# A nanobody against an Anisakis simplex BTB domain-containing protein

The target was a BTB domain-containing protein from Anisakis simplex.

Target sequence: MFSQPSMIEAEKGIIEIMDSDYISVRAMLEYMYCGSTVKIENNVESVLALSEKYAIKPLKEFCGNYLASKINTNNLGETAAIAEMYSSIPLIKRCARYLSENRISVLRSKGWEELKKHNPELAIRLLEHSM

Starting nanobody, numbered sequentially along the chain: QVQLAESGGGLVQPGGSLRLSCSASGGFFALLAVGWYRQAPGKQRELVASISSSRSGSTNYADSVKGRFTISRDNVEKRVYLEMNNLKPEDTAVYYCNAEKFGTDYWGQGTQVTVSS

Folding the sequences together gives this model.
């Protein structure tokens, strides 16, 4: 379930962030008025940071869904770390689903070895969720 | 790969202030541990200040700059800052931005800070 912030609150927040990266702010505005944005392709990081900074849950979820659609063996560990950073349980579950569906290739990947080395708790959590 | 660029250096009188900025690209910035190092002529590069990834936000400072320098980060702009107050001649150095991703260090080109009357 997704809802947009009120018009007044959205406009006030827009004024306060006009000093930010123009492309990311425009993507946020397009999402808030249209429910979608094509600008996220190259700007998901800044848009996600904006959504967290201003607590715009629907935009945060939209960014999470975009990141989930791009999961692959090479970026699984980083995507899971992003999910943990932003406390996105849906994105963690999507990462765990990918691991479950691609277990051999993921577990043999360099990215997985790096994840185990640098964030073993997250690696364990992903394995537990992938069961 | 992570790419870093510093700015904000210059010439300042003792007791003055400067704000250094480092922009980052090529990685997911919020996941990076970032910091500032400095190197004076004829000396080894030394840590000035660091800030962990955004989840913990822990800061660390060299004893020589505690209380005078402040490190901060902005995940929207993908920048790290070093606010330098009450500058002293011994702060004169090239200041380098550093980022660490999974044990690998990335460095900027450096920006000169000169504290002189």
């Amino acid at each position: 379930m997704f809802s947009q912030p009120s018009m007044i609150e959205a406009e006030k927040g827009i004024i306060e962030i006009m000093d930010s990266d123009y492309i990311s702010v425009r993507a946020m505005l397009e999402y808030m008025y249209c429910g979608s944005t094509v600008k996220i392709e190259n700007n998901v990081e800044s848009v996600l940071a904006l959504s967290e900074k201003y607590a715009i849950k629907p935009l945060k979820e939209f960014c999470g869904n975009y990141l989930a659609s791009k999961i692959n063996t090479n970026n699984l560990g980083e995507t899971a770390a992003i999910a943990e950073m932003y406390s996105s349980i849906p994105l963690i579950k999507r990462c765990a689903r990918y691991l479950s569906e691609n277990r051999i290739s993921v577990l043999r990947s360099k990215g997985w070895e790096e994840l185990k080395k640098h964030n073993p708790e997250l690696a364990i959590r992903l394995l537990e969720h992938s069961m | 790969q992570v790419q870093l660029a510093e700015s904000g250096g210059g010439l300042v009188q003792p007791g003055g202030s400067l704000r250094l900025s480092c922009s980052a690209s090529g990685g997911f910035f919020a996941l990076l541990a970032v910091g500032w190092y400095r190197q004076a002529p004829g000396k080894q590069r030394e840590l000035v200040a660091s800030i962990s990834s955004s989840r913990s936000g822990s800061t660390n400072y060299a004893d020589s700059v505690k209380g005078r320098f402040t490190i901060s980060r902005d995940n929207v702009e993908k920048r790290v800052y070093l606010e330098m107050n009450n500058l002293k001649p011994e702060d004169t150095a090239v200041y380098y931005c550093n980022a660490e991703k999974f044990g690998t260090d990335y460095w900027g080109q450096g920006t000169q800070v000169t504290v002189s009357s």

All structures and binding effects here were predicted rather than measured, and they may be mistaken.

## CDR1 and its neighbors around target E45 and M85

The first mutant, F29D in CDR1, ranked far worse than the starting design, which served as the initial reference. F29 had hydrogen-bonded through the backbone to target E45, whereas the mutant could not be placed reliably. A carboxylate so near a glutamate may have been repelled.

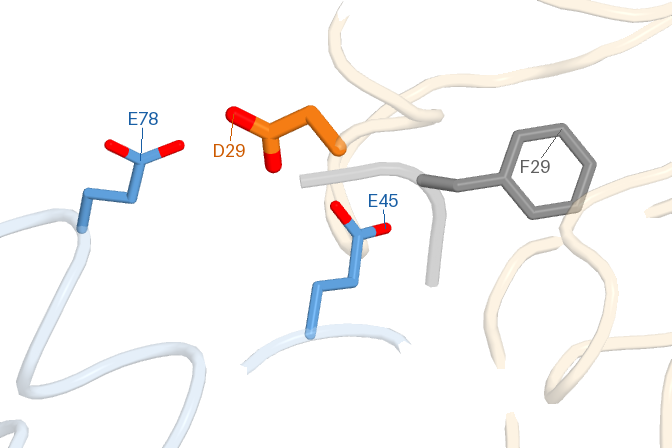
F29D overlaid on the reference pose near target E45 and E78, with the old side chain gray, the new one orange and target residues blue. Here and below, any dashes link polar atoms that lie close in one sampled model; the text goes by what most predictions agree on, which may be fewer bonds.

A30L was computed to be unfavorable. The alanine had only grazed target E45, M85 and Y86, and leucine pressed against E45 and Y86. Binder F28 and F102 gained contacts, but L31 lost target M85 and V76 lost target A49, suggesting that the added bulk displaced other parts of the binder.

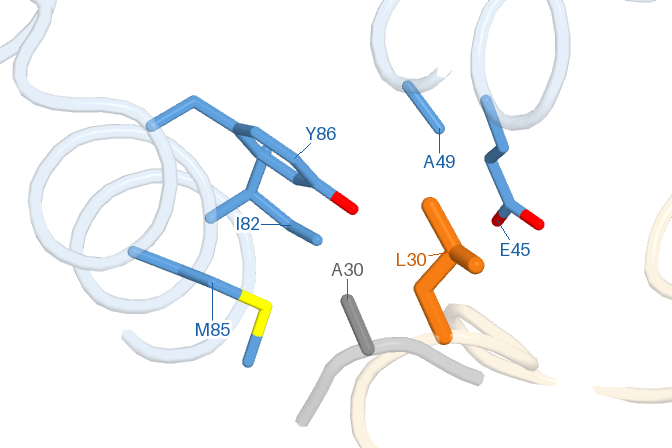
A30L with target E45, A49, I82, M85 and Y86.

L31R with F102E, in CDR3, was disfavored by the calculation. Arginine formed salt bridges with target E78 and E114 but gave up leucine's contacts with A81, I82 and M85. Binder residue 102 moved from target H118 to E114, the pose shifted, and framework V76 lost its backbone hydrogen bond to target S46. The new ion pairs apparently did not repay these losses.

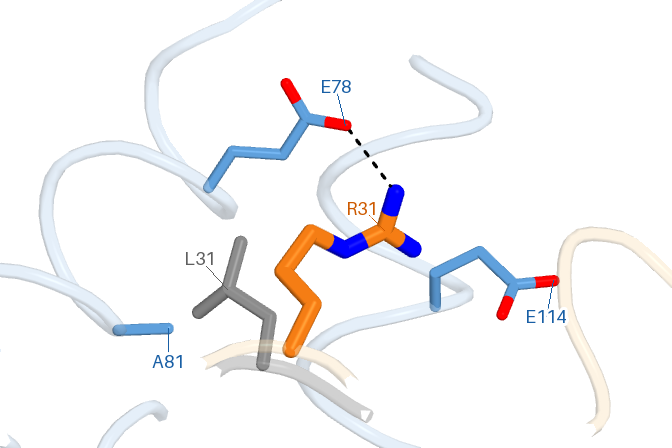
L31R with target E78, A81 and E114, the old binder overlaid on the new pose.

F29P was predicted to be very harmful. No dependable pose remained in which to look for the backbone bond to target E45. Proline lacks an amide hydrogen and restricts the backbone, either of which could have disrupted it.

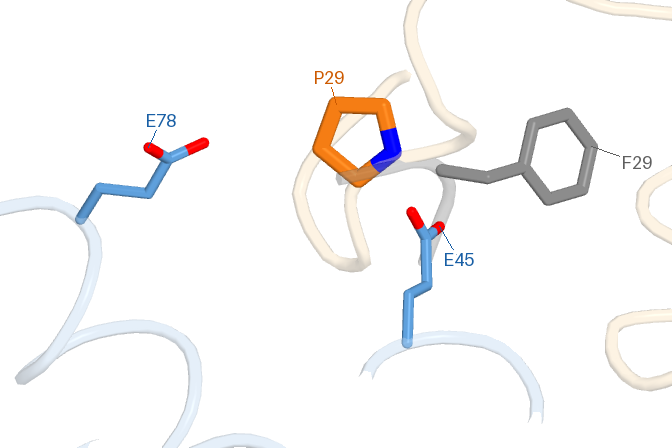
F29P overlaid on the reference pose near target E45 and E78.

A30R with S53I, in CDR2, ranked worse. Arginine lay against target M85 and Y86, while isoleucine reached H118 from a position that had only brushed M85. The binder shifted, and although F102 gained contacts, V76 lost its hold on target S46, A49 and L50. That framework contact may have mattered more than the additions.

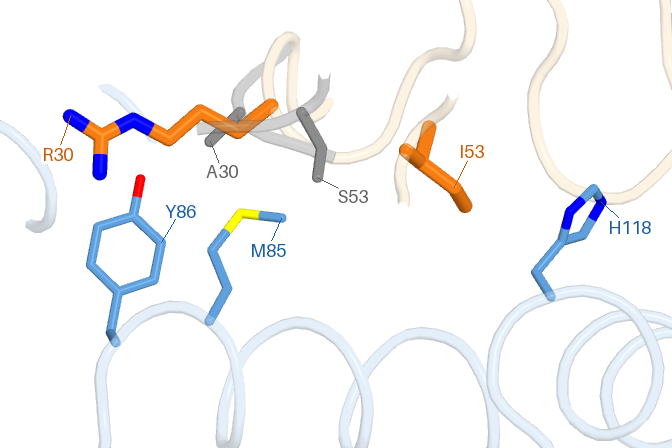
A30R and S53I with target M85, Y86 and H118.

F28W with F29L was computed to be favorable and became the reference. F28 had touched target E45, I82 and Y86. Tryptophan left Y86, kept the others and reached V44, L48, L67 and E78, while L29 preserved the backbone bond to E45. The larger ring plausibly filled this partly hydrophobic patch better, though the mutations were not tested separately here.

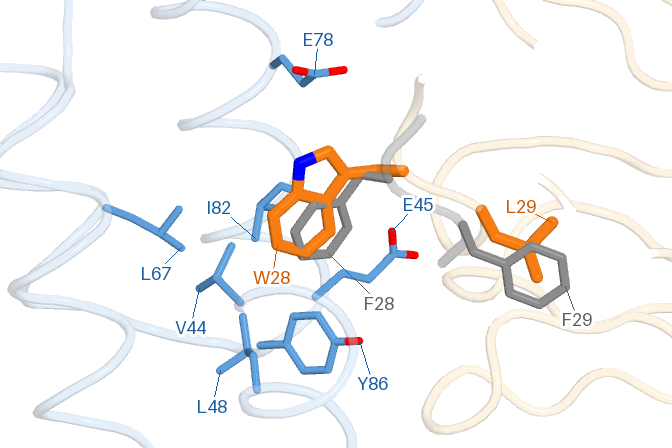
F28W and F29L with target V44, E45, L48, L67, E78, I82 and Y86.

The predicted effect of A30G was strongly negative. In the new reference, A30 also made a backbone hydrogen bond to target E45, but the glycine mutant had no reliable placement. Removing the methyl group may have left the loop too flexible.

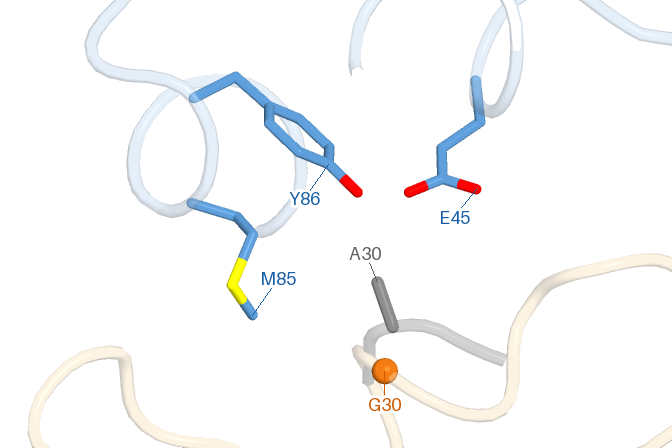
A30G with target E45, M85 and Y86.

## CDR2, CDR3 and the surface around target E78 and H118

R55K with F102W was favored by the calculation, and both mutations were carried forward. Lysine rested on target M85, as arginine had. Tryptophan kept phenylalanine's contacts with target E114 and H118, added L115 and restored a backbone hydrogen bond to H118 that the previous reference had lost. The contacts pointed to the broader ring as the likelier cause, without isolating it.

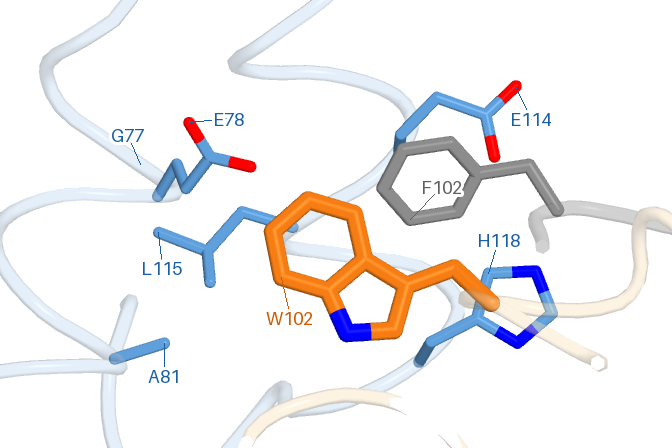
F102W with target G77, E78, A81, E114, L115 and H118.

K101R with G103Y ranked far worse. Arginine retained lysine's salt bridge to target E78 and added packing there, while tyrosine met target E114 where glycine had only skimmed H118. These contacts did not explain the decline.

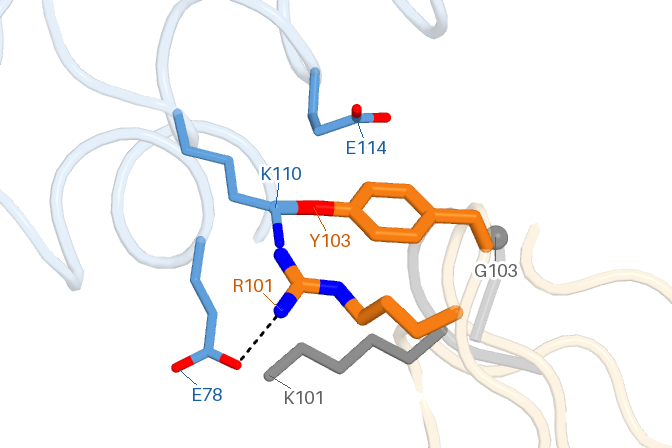
G103Y and K101R with target E78, K110 and E114, the old binder overlaid on the new pose.

G27H was predicted to be harmful. Glycine had scarcely met target E45 and E78, whereas histidine leaned on E78 and hydrogen-bonded to it. However, binder W102 lost its backbone bond to target H118, so a gain in CDR1 may have come at the expense of CDR3.

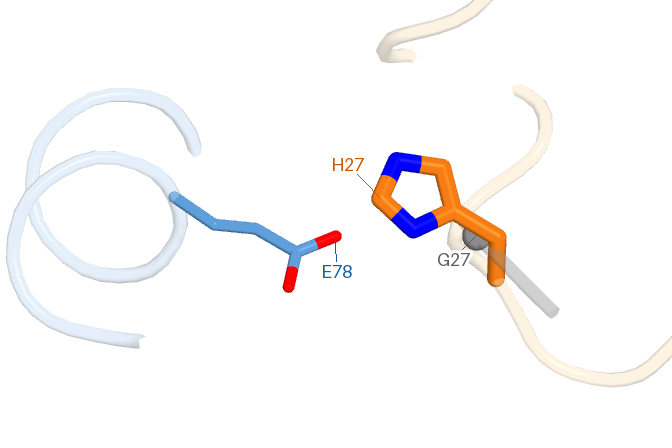
G27H with target E78.

L31E with G103V was computed to be highly unfavorable. L31 had covered target E78, A81 and I82, with G103 at the edge of H118, and the mutant gave no trustworthy pose. Glutamate would suit an acidic and nonpolar patch poorly, but valine could also have strained CDR3.

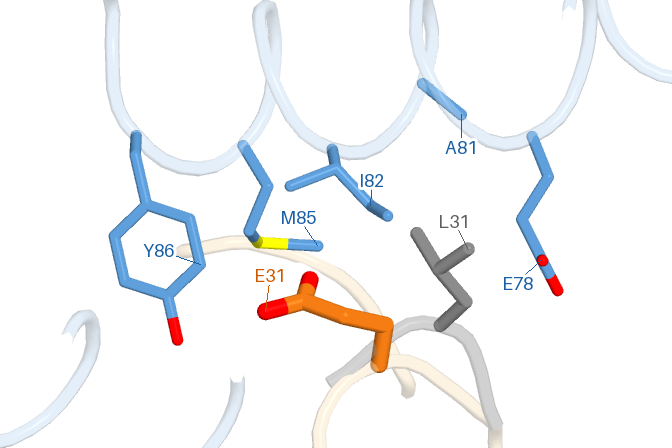
L31E overlaid on the reference pose near target E78, A81, I82, M85 and Y86.

## CDR1 and CDR2 along target E45, I82 and M85

L29F, a return to the original residue, was predicted to be helpful and became the reference. The backbone bond to target E45 persisted. Elsewhere, W102 gained target E78 and A81, while W28 lost V44. Phenylalanine may have acted indirectly by shaping the loop. The result also suggested that W28, rather than L29, had supplied the earlier gain.

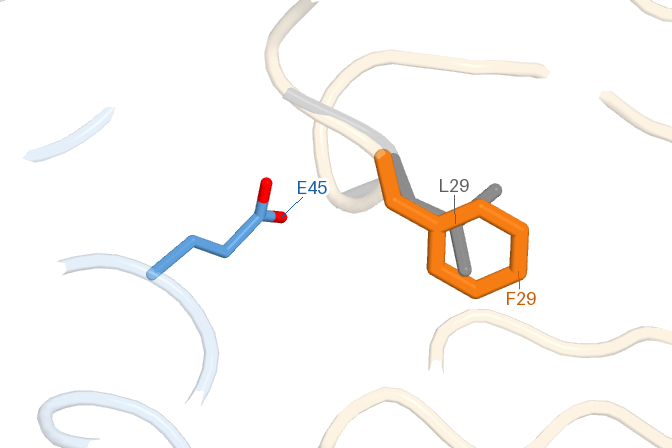
L29F with target E45.

A30Y with K55R was strongly disfavored by the calculation. A30 had bonded to target E45, both residues had touched M85, and the mutant could not be positioned with confidence. Since arginine had occupied position 55 in earlier references, crowding by tyrosine was the likelier cause.

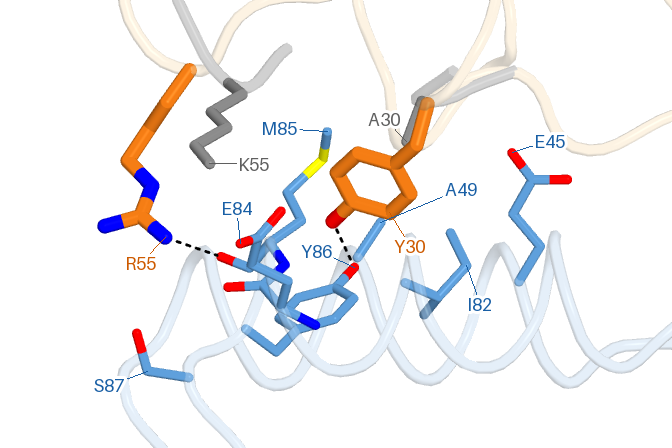
A30Y and K55R with target E45, A49, I82, E84, M85, Y86 and S87.

For F29K with S54M, the predicted effect was sharply negative. F29 had bonded to target E45 and S54 had sat against M85, but no credible pose emerged after the changes. Lysine may have failed to support the loop despite its complementary charge, or methionine may have been too large.

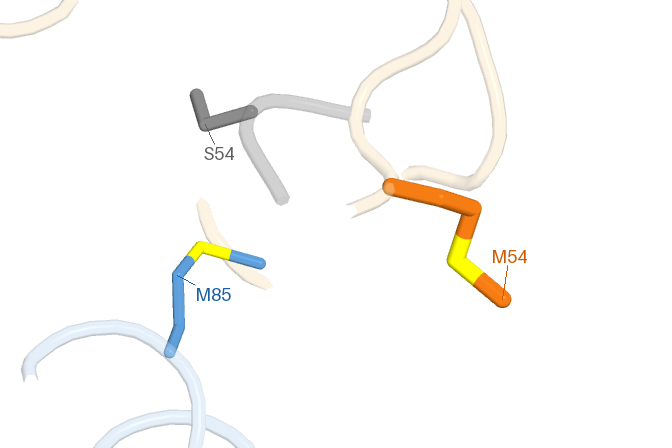
S54M overlaid on the reference pose near target M85.

A30Y with K55D was computed to be very unfavorable. The mutant again lacked a reliable pose, leaving the contacts with target E45 and M85 unconfirmed. Aspartate might have been repelled by target E84, but the same outcome with either charge at position 55 pointed to the shared tyrosine.

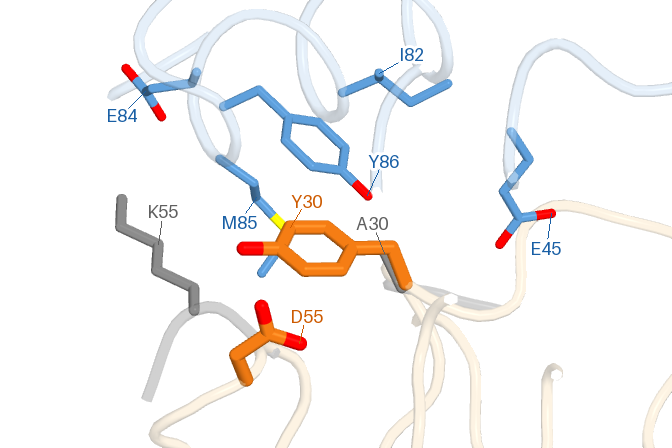
A30Y and K55D with target E45, I82, E84, M85 and Y86.

A30G, tried on the current reference, ranked worse, though less severely than before. Glycine kept the backbone bond to target E45 but lost alanine's contact with M85. Together with the larger replacements, this suggested that a methyl group was about the right size here.

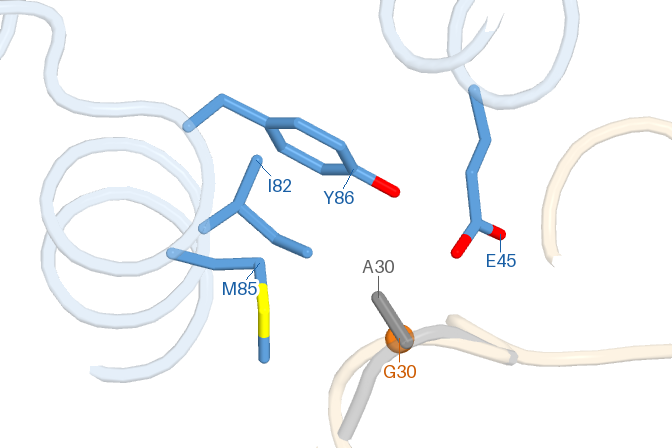
A30G with target E45, I82, M85 and Y86.

L31F was predicted to be strongly harmful. Phenylalanine kept leucine's contacts with target E78, A81 and I82 and added M85. Binder W28 regained target V44 and K55 hydrogen-bonded to target S87, but W102 lost E78 and A81. The ring may have crowded W102 off their shared surface, although the contacts only partly explained so large a decline.

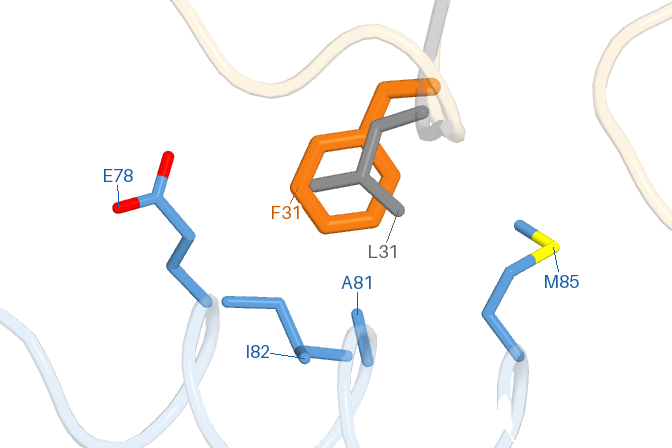
L31F with target E78, A81, I82 and M85.

## The interface as a whole

The best design was the reference established by L29F. It differed from the start by F28W, R55K and F102W, ranked far better and had a confidently predicted interface.

Final sequence: QVQLAESGGGLVQPGGSLRLSCSASGGWFALLAVGWYRQAPGKQRELVASISSSKSGSTNYADSVKGRFTISRDNVEKRVYLEMNNLKPEDTAVYYCNAEKWGTDYWGQGTQVTVSS

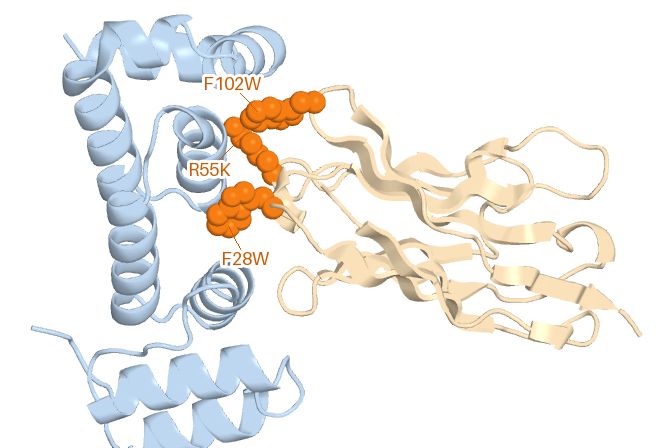
The final complex, with the target pale blue, the binder pale orange and side chains that differ from the start shown as orange spheres.

The predictions favored large aromatic side chains at two binder positions: W28 against target E45, L67, E78 and I82, and W102 against target E78, A81, E114 and H118. Between them, they favored a close fit, with leucine at 31 over target A81 and I82, alanine at 30 against M85, and phenylalanine at 29. Backbone hydrogen bonds from binder residues 29 and 30 to target E45, and from 102 to H118, accompanied this packing.

Around that core, the favored design kept binder K101 paired with target E78, and S54 and K55 against M85. Its framework also contributed, with V76 on target S46, A49 and L50, K78 on E45, and E77 on S20, albeit close to the like-charged D21.

The calculations argued against charge or proline at binder position 29, either shrinking or enlarging A30, charge or an aromatic ring at 31, and replacing the glycines at 27 and 103, although several of these changes were tested only in pairs. New contacts were generally not predicted to help when they came at the cost of those made by V76 or W102.